# Editing a minibinder against a Methanobacteriaceae ATPase

The target is a Methanobacteriaceae ATPase implicated in cell cycle control, possibly represented here by a single domain. Its binding site is a largely hydrophobic surface of helices and adjoining loops.

Target sequence: MNTETAEFLHKIGVDTRFVSILDEYVFINNLKFSRFSRRKEELFLRKFPYYKVIRSKLFQKICTRASRVLKNVIQPRDKIFLLKDQNCFNFTLYAVLESYTRKYGIELIFGDCLEDATGSGADSIALPITLDDEAESIIELMLNGAKIKPLSFDEEFGILKVICPIVNVPRPWIISWLEKYGLECTYENKASFSKDLIHFLEEFIPDVKENMLKSAKFVYEVE

Starting binder, 64 residues: REELREILLIFINVTEEKDGDQLAELLARVFGDVIIEFAEDPDDEDSEKFERYAERAERARRRR

In silico complex, binder last:
Amino acid sequence: MNTETAEFLHKIGVDTRFVSILDEYVFINNLKFSRFSRRKEELFLRKFPYYKVIRSKLFQKICTRASRVLKNVIQPRDKIFLLKDQNCFNFTLYAVLESYTRKYGIELIFGDCLEDATGSGADSIALPITLDDEAESIIELMLNGAKIKPLSFDEEFGILKVICPIVNVPRPWIISWLEKYGLECTYENKASFSKDLIHFLEEFIPDVKENMLKSAKFVYEVE
Amino acid sequence: REELREILLIFINVTEEKDGDQLAELLARVFGDVIIEFAEDPDDEDSEKFERYAERAERARRRR
């Protein structure tokens, strides 16, 4: 089904390495590189009228930050395990990675729980760890005087390595683009001291989450 | 401002309790500008604690 859709987009001049095709949506991962003009959108929708084309600048920013991570952690034809659920962050992870099935020839393997990954033939597990998750973890490590280790560093699940494609993406970006386009998903809005503290610090320190992760990587790697 | 100062004092106290060079470097890199400002405040009774990290914060600032 996605093969037919991708073939048609290719025929009309779209570079399908820079769009994501899922659940009768076409997301534009990079507008310039995809060459997916509004004229081509009209042609596409005549053939596939049940699809929606989502032109989100914010999603493109999410994909840009993800691509900088992915170039360092995936190999062509990798088999990547993803959780199958309605969680907003897992959905975004899928939307980011789907275009890589064409760009890098990767295969996406879905399961209901992480334990399904060990018997799946996957090379790695992708987790939807965001910038906020890292910043909150760093705050907790600082309060406890524990060793500063980013959540995304040296992570394994059994013999499978863990990758975190959206680790540099702020959580509000993900919530905002999904809400703007009415994409059905769930997320936990669980209050915590670490979340409140990060929110407070953002009022005084520009880019505090980004700086915390960058600095944590530095001090961890030096040791 | 007062809340930020108290938060930083908590982090500093933990760093000194653990004798943690990693934590000290993290504080300097993330909070350096604020640490320097608090170290220079003559009316801040805890300015001595901030002063202990000010040189490290200055080095971190120059690397940005």

The binder's first helix lies against target M142, L143, L197, F200 and F204. Its second helix shares M142 and extends across target I148, M212, S215 and V219.

All structures and binding effects described here are computed predictions, not measurements. Each design is made from, and compared with, the best one so far, called the current lead. Edited residues always belong to the binder, and the residues they touch belong to the target.

## Design 1: R1->N/L26->I

R1 grazes F204, while L26 in helix 2 rests on M142, I148 and S215. The pair is predicted to be neutral, so the starting design remains the current lead. N1 settles against F204 and I26 adds V219, showing that extra contacts need not improve a design.

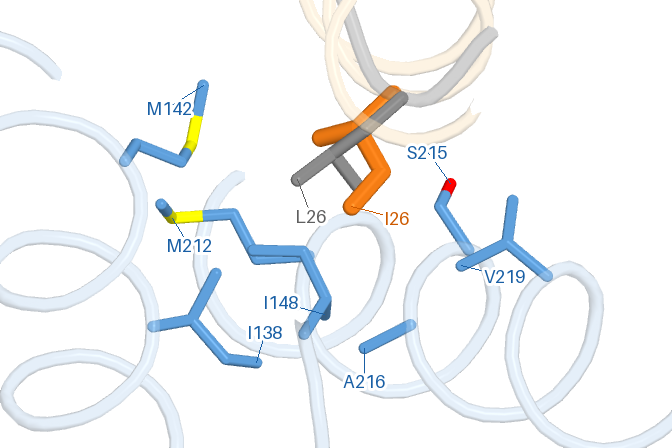
L26->I near target M142, I148 and V219, with the old side chain gray, the new one orange and target residues blue. Each close-up shows one of several predicted models, with close polar atoms joined by dashes; the text goes by what most predictions agree on, which may be fewer bonds.

## Design 2: L23->I/V34->Y

In helix 2, L23 touches M142, G145 and I148, while V34 has no stable target partner. This design ranks higher and becomes the current lead.

I23 keeps the same partners. Y34 lies against F204 and I205 and hydrogen-bonds to the F204 backbone, although binder R29 loses its backbone hydrogen bond to N211. Tyrosine's longer reach and hydroxyl plausibly explain the gain, but neither edit is tested alone.

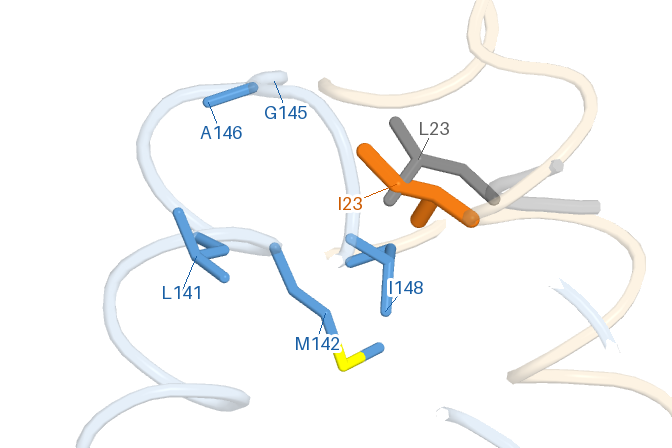
L23->I beside target M142, G145 and I148.

## Design 3: V14->A/I23->S/R29->Y/V30->I

V14 in helix 1 touches L143. In helix 2, I23 meets M142, G145 and I148, R29 meets S215 and F218, and V30 meets N211 and M212. The combination ranks lower.

Small, polar S23 only skims the surface that isoleucine covered, and binder Y34 loses its packing against F204 and I205. These losses probably outweigh additions such as Y29 reaching V219.

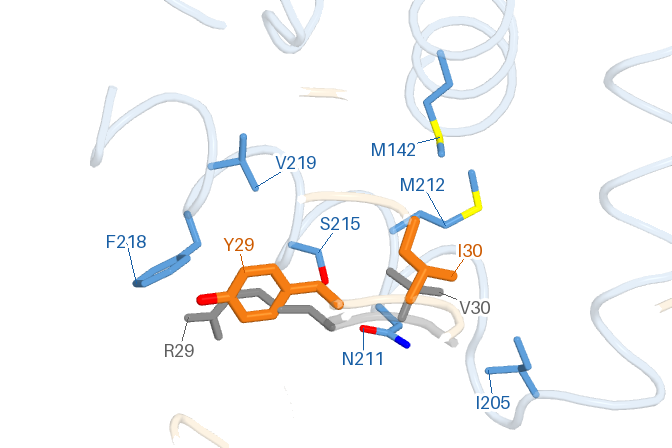
V30->I/R29->Y near target M212, S215 and F218.

## Design 4: L26->I/K49->A

L26 contacts M142, I148 and S215, whereas K49 in helix 3 has no lasting target contact. The edits are predicted to be very harmful, and the binder cannot be placed reliably. Since design 1 tolerates I26, suspicion falls on A49 or the changed background, but the contacts offer no explanation.

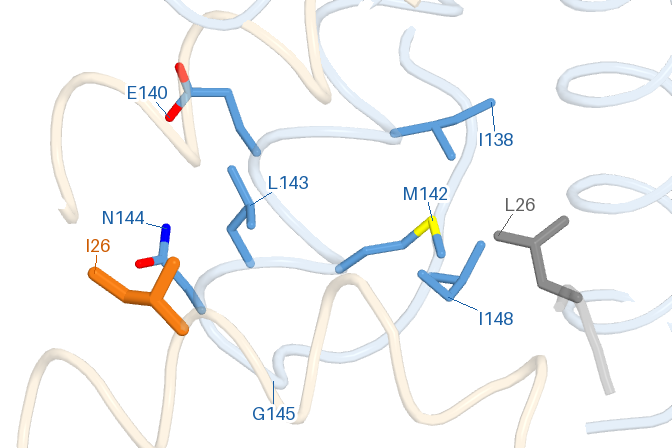
L26->I overlaid on the earlier pose, near target M142 and I148.

## Design 5: R1->W/F11->V/I23->L/R29->M

R1 brushes F204, and F11 in helix 1 covers M142 and L143. I23 sits by G145 and I148, and R29 by S215 and F218. The design ranks far worse, with no dependable binding geometry. Valine may be too small to replace the ring at position 11, though any of the edits could contribute.

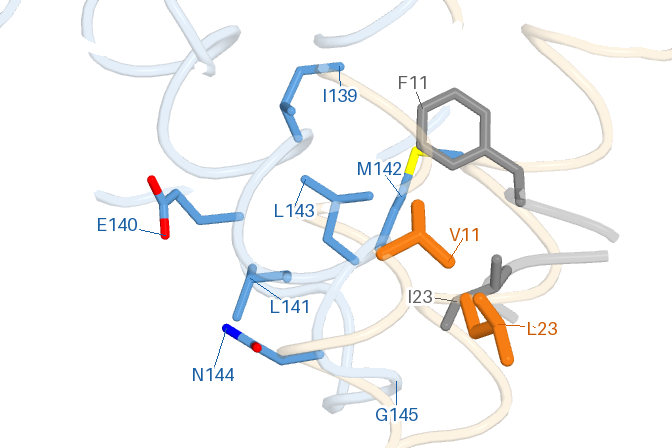
I23->L/F11->V superimposed on the earlier pose, beside target M142, L143 and G145.

## Design 6: R1->F/Q22->V/E25->Y/R29->I

In helix 2, Q22 hydrogen-bonds to the backbones of I148 and V219, E25 touches V219, and R29 meets S215 and F218. R1 skims F204. This set is expected to reduce affinity sharply, and its pose is uncertain. Valine's side chain cannot make glutamine's hydrogen bonds, which is one likely cost.

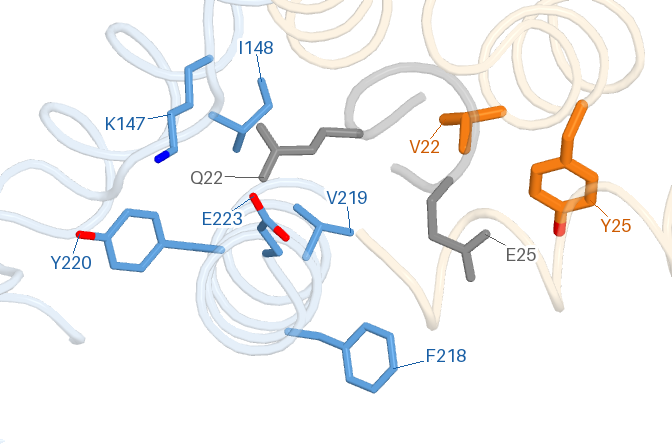
Q22->V/E25->Y placed on the earlier pose, near target I148, V219 and E223.

## Design 7: E3->F/Q22->V/L26->W/F31->P

E3 in helix 1 rests on F200, Q22 and L26 both contact I148, and F31 in helix 2 covers L201 and I205. The result ranks far lower. No trustworthy complex emerges: tryptophan may crowd the interface, proline may disrupt the helix, and glutamine's hydrogen-bonding group is again gone.

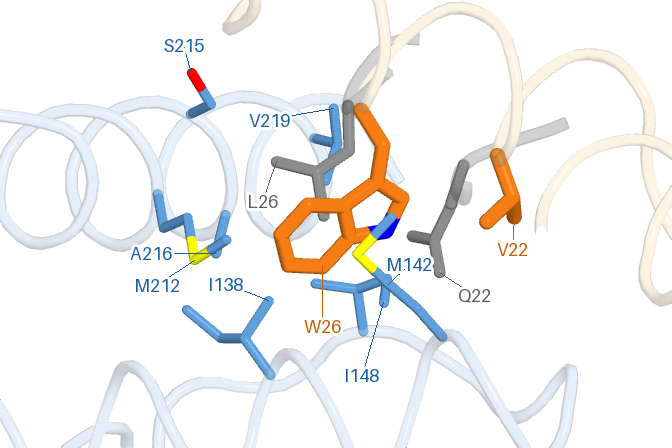
L26->W/Q22->V overlaid on the earlier pose, among target M142, I148 and V219.

## Design 8: L4->S/L26->H

L4 in helix 1 lies against F200 and F204, and L26 against M142, I148 and S215. Replacing both is predicted to be strongly deleterious. The binder's position is unresolved, perhaps because polar side chains suit these oily surfaces poorly.

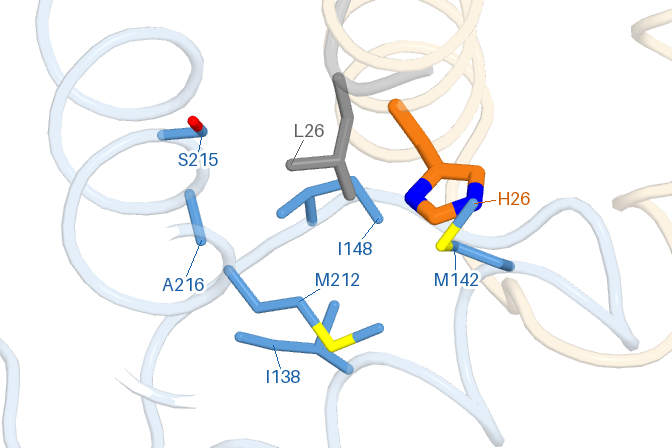
L26->H set on the earlier pose, near target M142, I148 and M212.

## Design 9: E25->I/F31->L

E25 touches V219, and F31 touches L201 and I205. This design ranks much worse and lacks a reliable pose. Leucine is hydrophobic but may not fill the ring's space, although the lost charge at position 25 could also matter.

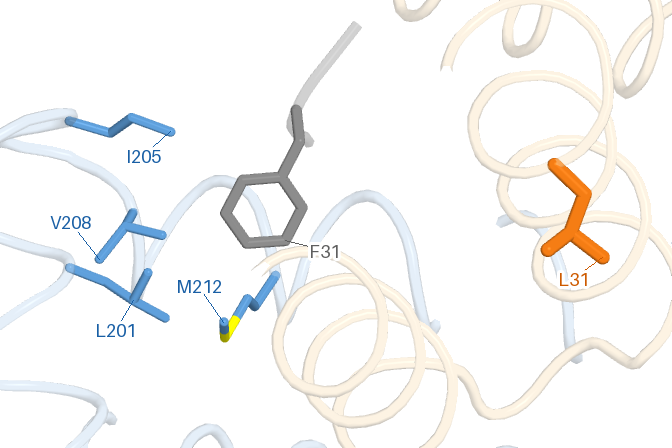
F31->L superimposed on the earlier pose, beside target L201 and I205.

## Design 10: R1->A/F31->W

R1 has only a glancing contact with F204, while F31 sits against L201 and I205. The edits are expected to reduce affinity greatly, and the modelled placement is doubtful. With position 1 so peripheral, an oversized ring at 31 seems the likelier cause.

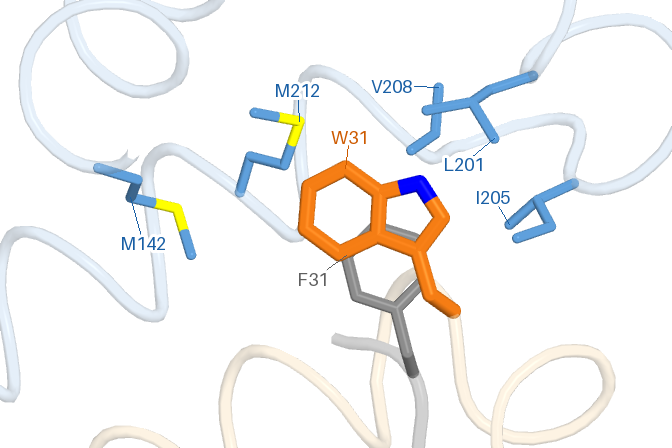
F31->W near target L201, I205 and M212.

## Design 11: R1->D/F11->W/R29->K/V30->S

R1 borders F204, F11 covers M142 and L143, R29 meets S215 and F218, and V30 meets N211 and M212. Together the edits are predicted to be very harmful. No binding mode is well supported, and excess bulk at 11 or lost hydrophobic contact at 30 could be responsible.

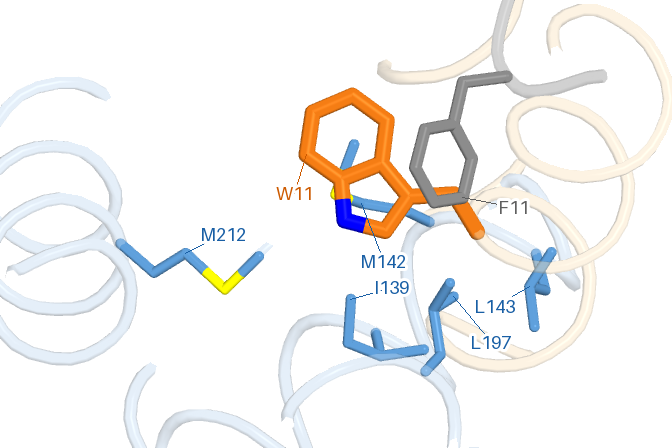
F11->W placed on the earlier pose, among target I139, M142 and L143.

## Design 12: E3->L/V14->T/E25->R/R29->Y

E3 contacts F200, V14 contacts L143, E25 contacts V219, and R29 lies along S215 and F218. The design ranks far lower.

L3 keeps F200, R25 adds V222 and Y29 adds V219, while T14 only brushes L143 and its neighbors. Looser packing at 14 or the removal of two acidic residues may matter, but the contacts do not explain so large a drop.

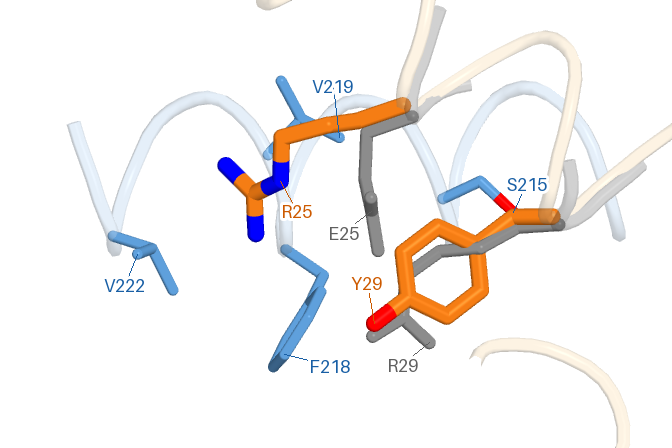
R29->Y/E25->R beside target F218, V219 and V222.

## Design 13: E3->R/I10->H/L26->A/V30->E

In helix 1, E3 touches F200 and I10 grazes L143. L26 covers M142, I148 and S215, and V30 meets N211 and M212. The combination is predicted to be highly deleterious, leaving the docking uncertain. Alanine probably opens a cavity, while glutamate would bring a charge against nonpolar M212.

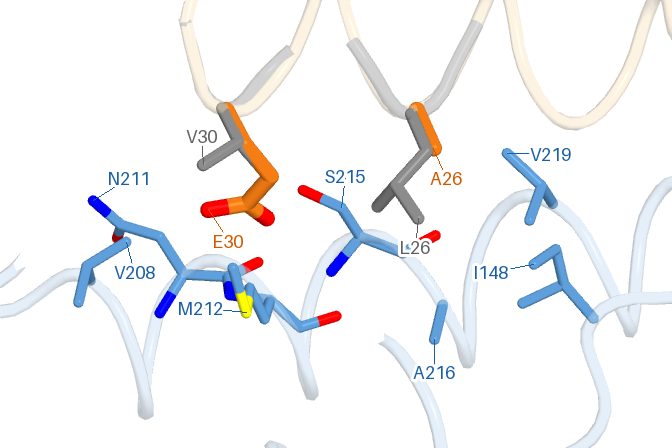
L26->A/V30->E overlaid on the earlier pose, near target I148, N211 and M212.

## Design 14: R1->N/I10->R/L26->I/E45->P

R1 and I10 lightly touch F204 and L143, respectively. L26 rests on M142, I148 and S215, and loop residue E45 has no regular target partner. This design ranks better and becomes the current lead.

N1 and R10 now sit against F204 and L143, I26 adds A216 and V219, and binder E25 gains F218. Arginine's long aliphatic stem may suit L143, and P45, still without steady target contact, may stiffen its loop. R1->N/L26->I is neutral in design 1, so the gain may depend on the other edits or on the newer background.

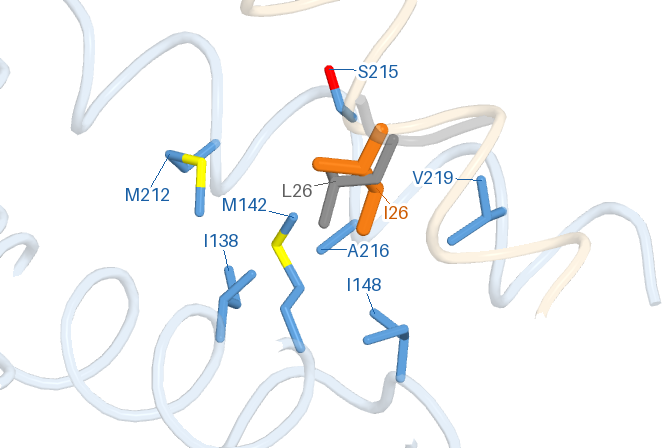
L26->I among target M142, I148, A216 and V219.

## Design 15: F11->L/V14->I

F11 covers M142 and L143, and V14 also touches L143. The edits are predicted to be harmless but bring no gain, so they are not kept. Both new residues retain the same partners, suggesting that this patch accepts some variety in hydrophobic shape.

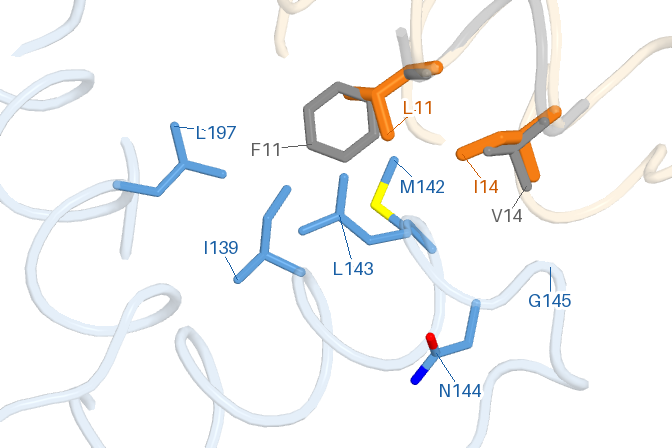
F11->L/V14->I beside target M142 and L143.

## Design 16: F11->L/E40->D

F11 lies on M142 and L143, while E40 in helix 2 makes no persistent target contact. The design ranks about level with the current lead, which stays. L11 again holds both partners, so an aromatic ring appears unnecessary here, and D40 adds no stable contact.

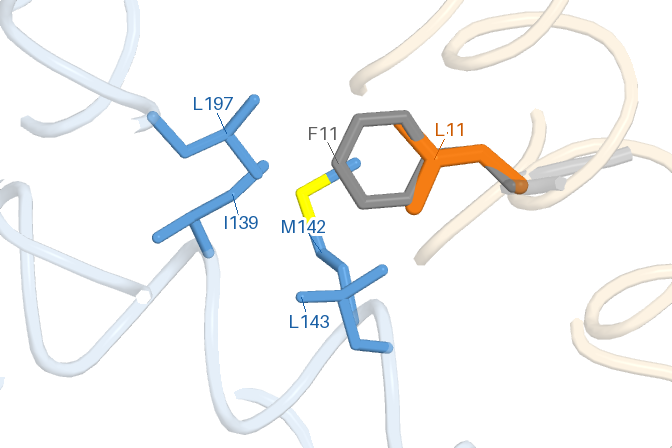
F11->L near target I139, M142 and L143.

## The final design

Design 14 is the best overall, carrying R1->N/I10->R/L23->I/L26->I/V34->Y/E45->P. It ranks far higher than the start, and its interface is predicted with confidence.

Final sequence: NEELREILLRFINVTEEKDGDQIAEILARVFGDYIIEFAEDPDDPDSEKFERYAERAERARRRR

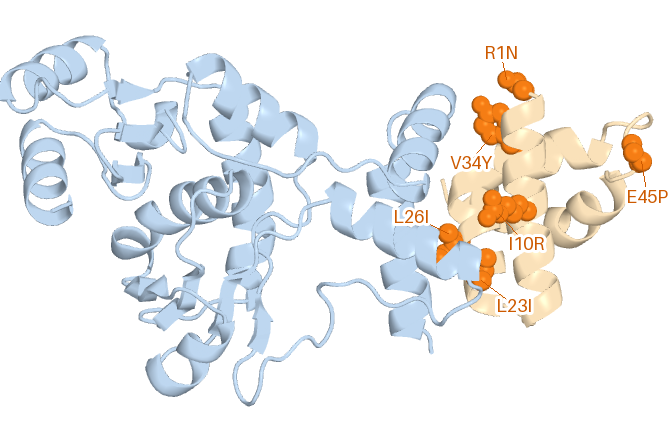
The final complex, with the target pale blue, the binder pale orange and side chains that differ from the start as orange spheres.

## What this target wants from a binder

The predictions favor a hydrophobic face on helix 2. Binder I23, I26 and L27 gather around target M142, while binder V30 and F31 cover target M212. Polar groups flank this face: binder Q22 hydrogen-bonds to target E223 and the I148 backbone, and binder Y34 to the target F204 backbone.

On helix 1, the favored designs keep L4 and I7 against target F200. They place phenylalanine or leucine at 11, and valine or isoleucine at 14, against target L143.

The predictions disfavor designs with polar residues at binder positions 4, 14, 23, 26 or 30, valine at 22, much smaller or larger side chains at 11 or 26, or leucine, tryptophan or proline at 31. Because every design combines edits, these preferences for single positions remain inferences.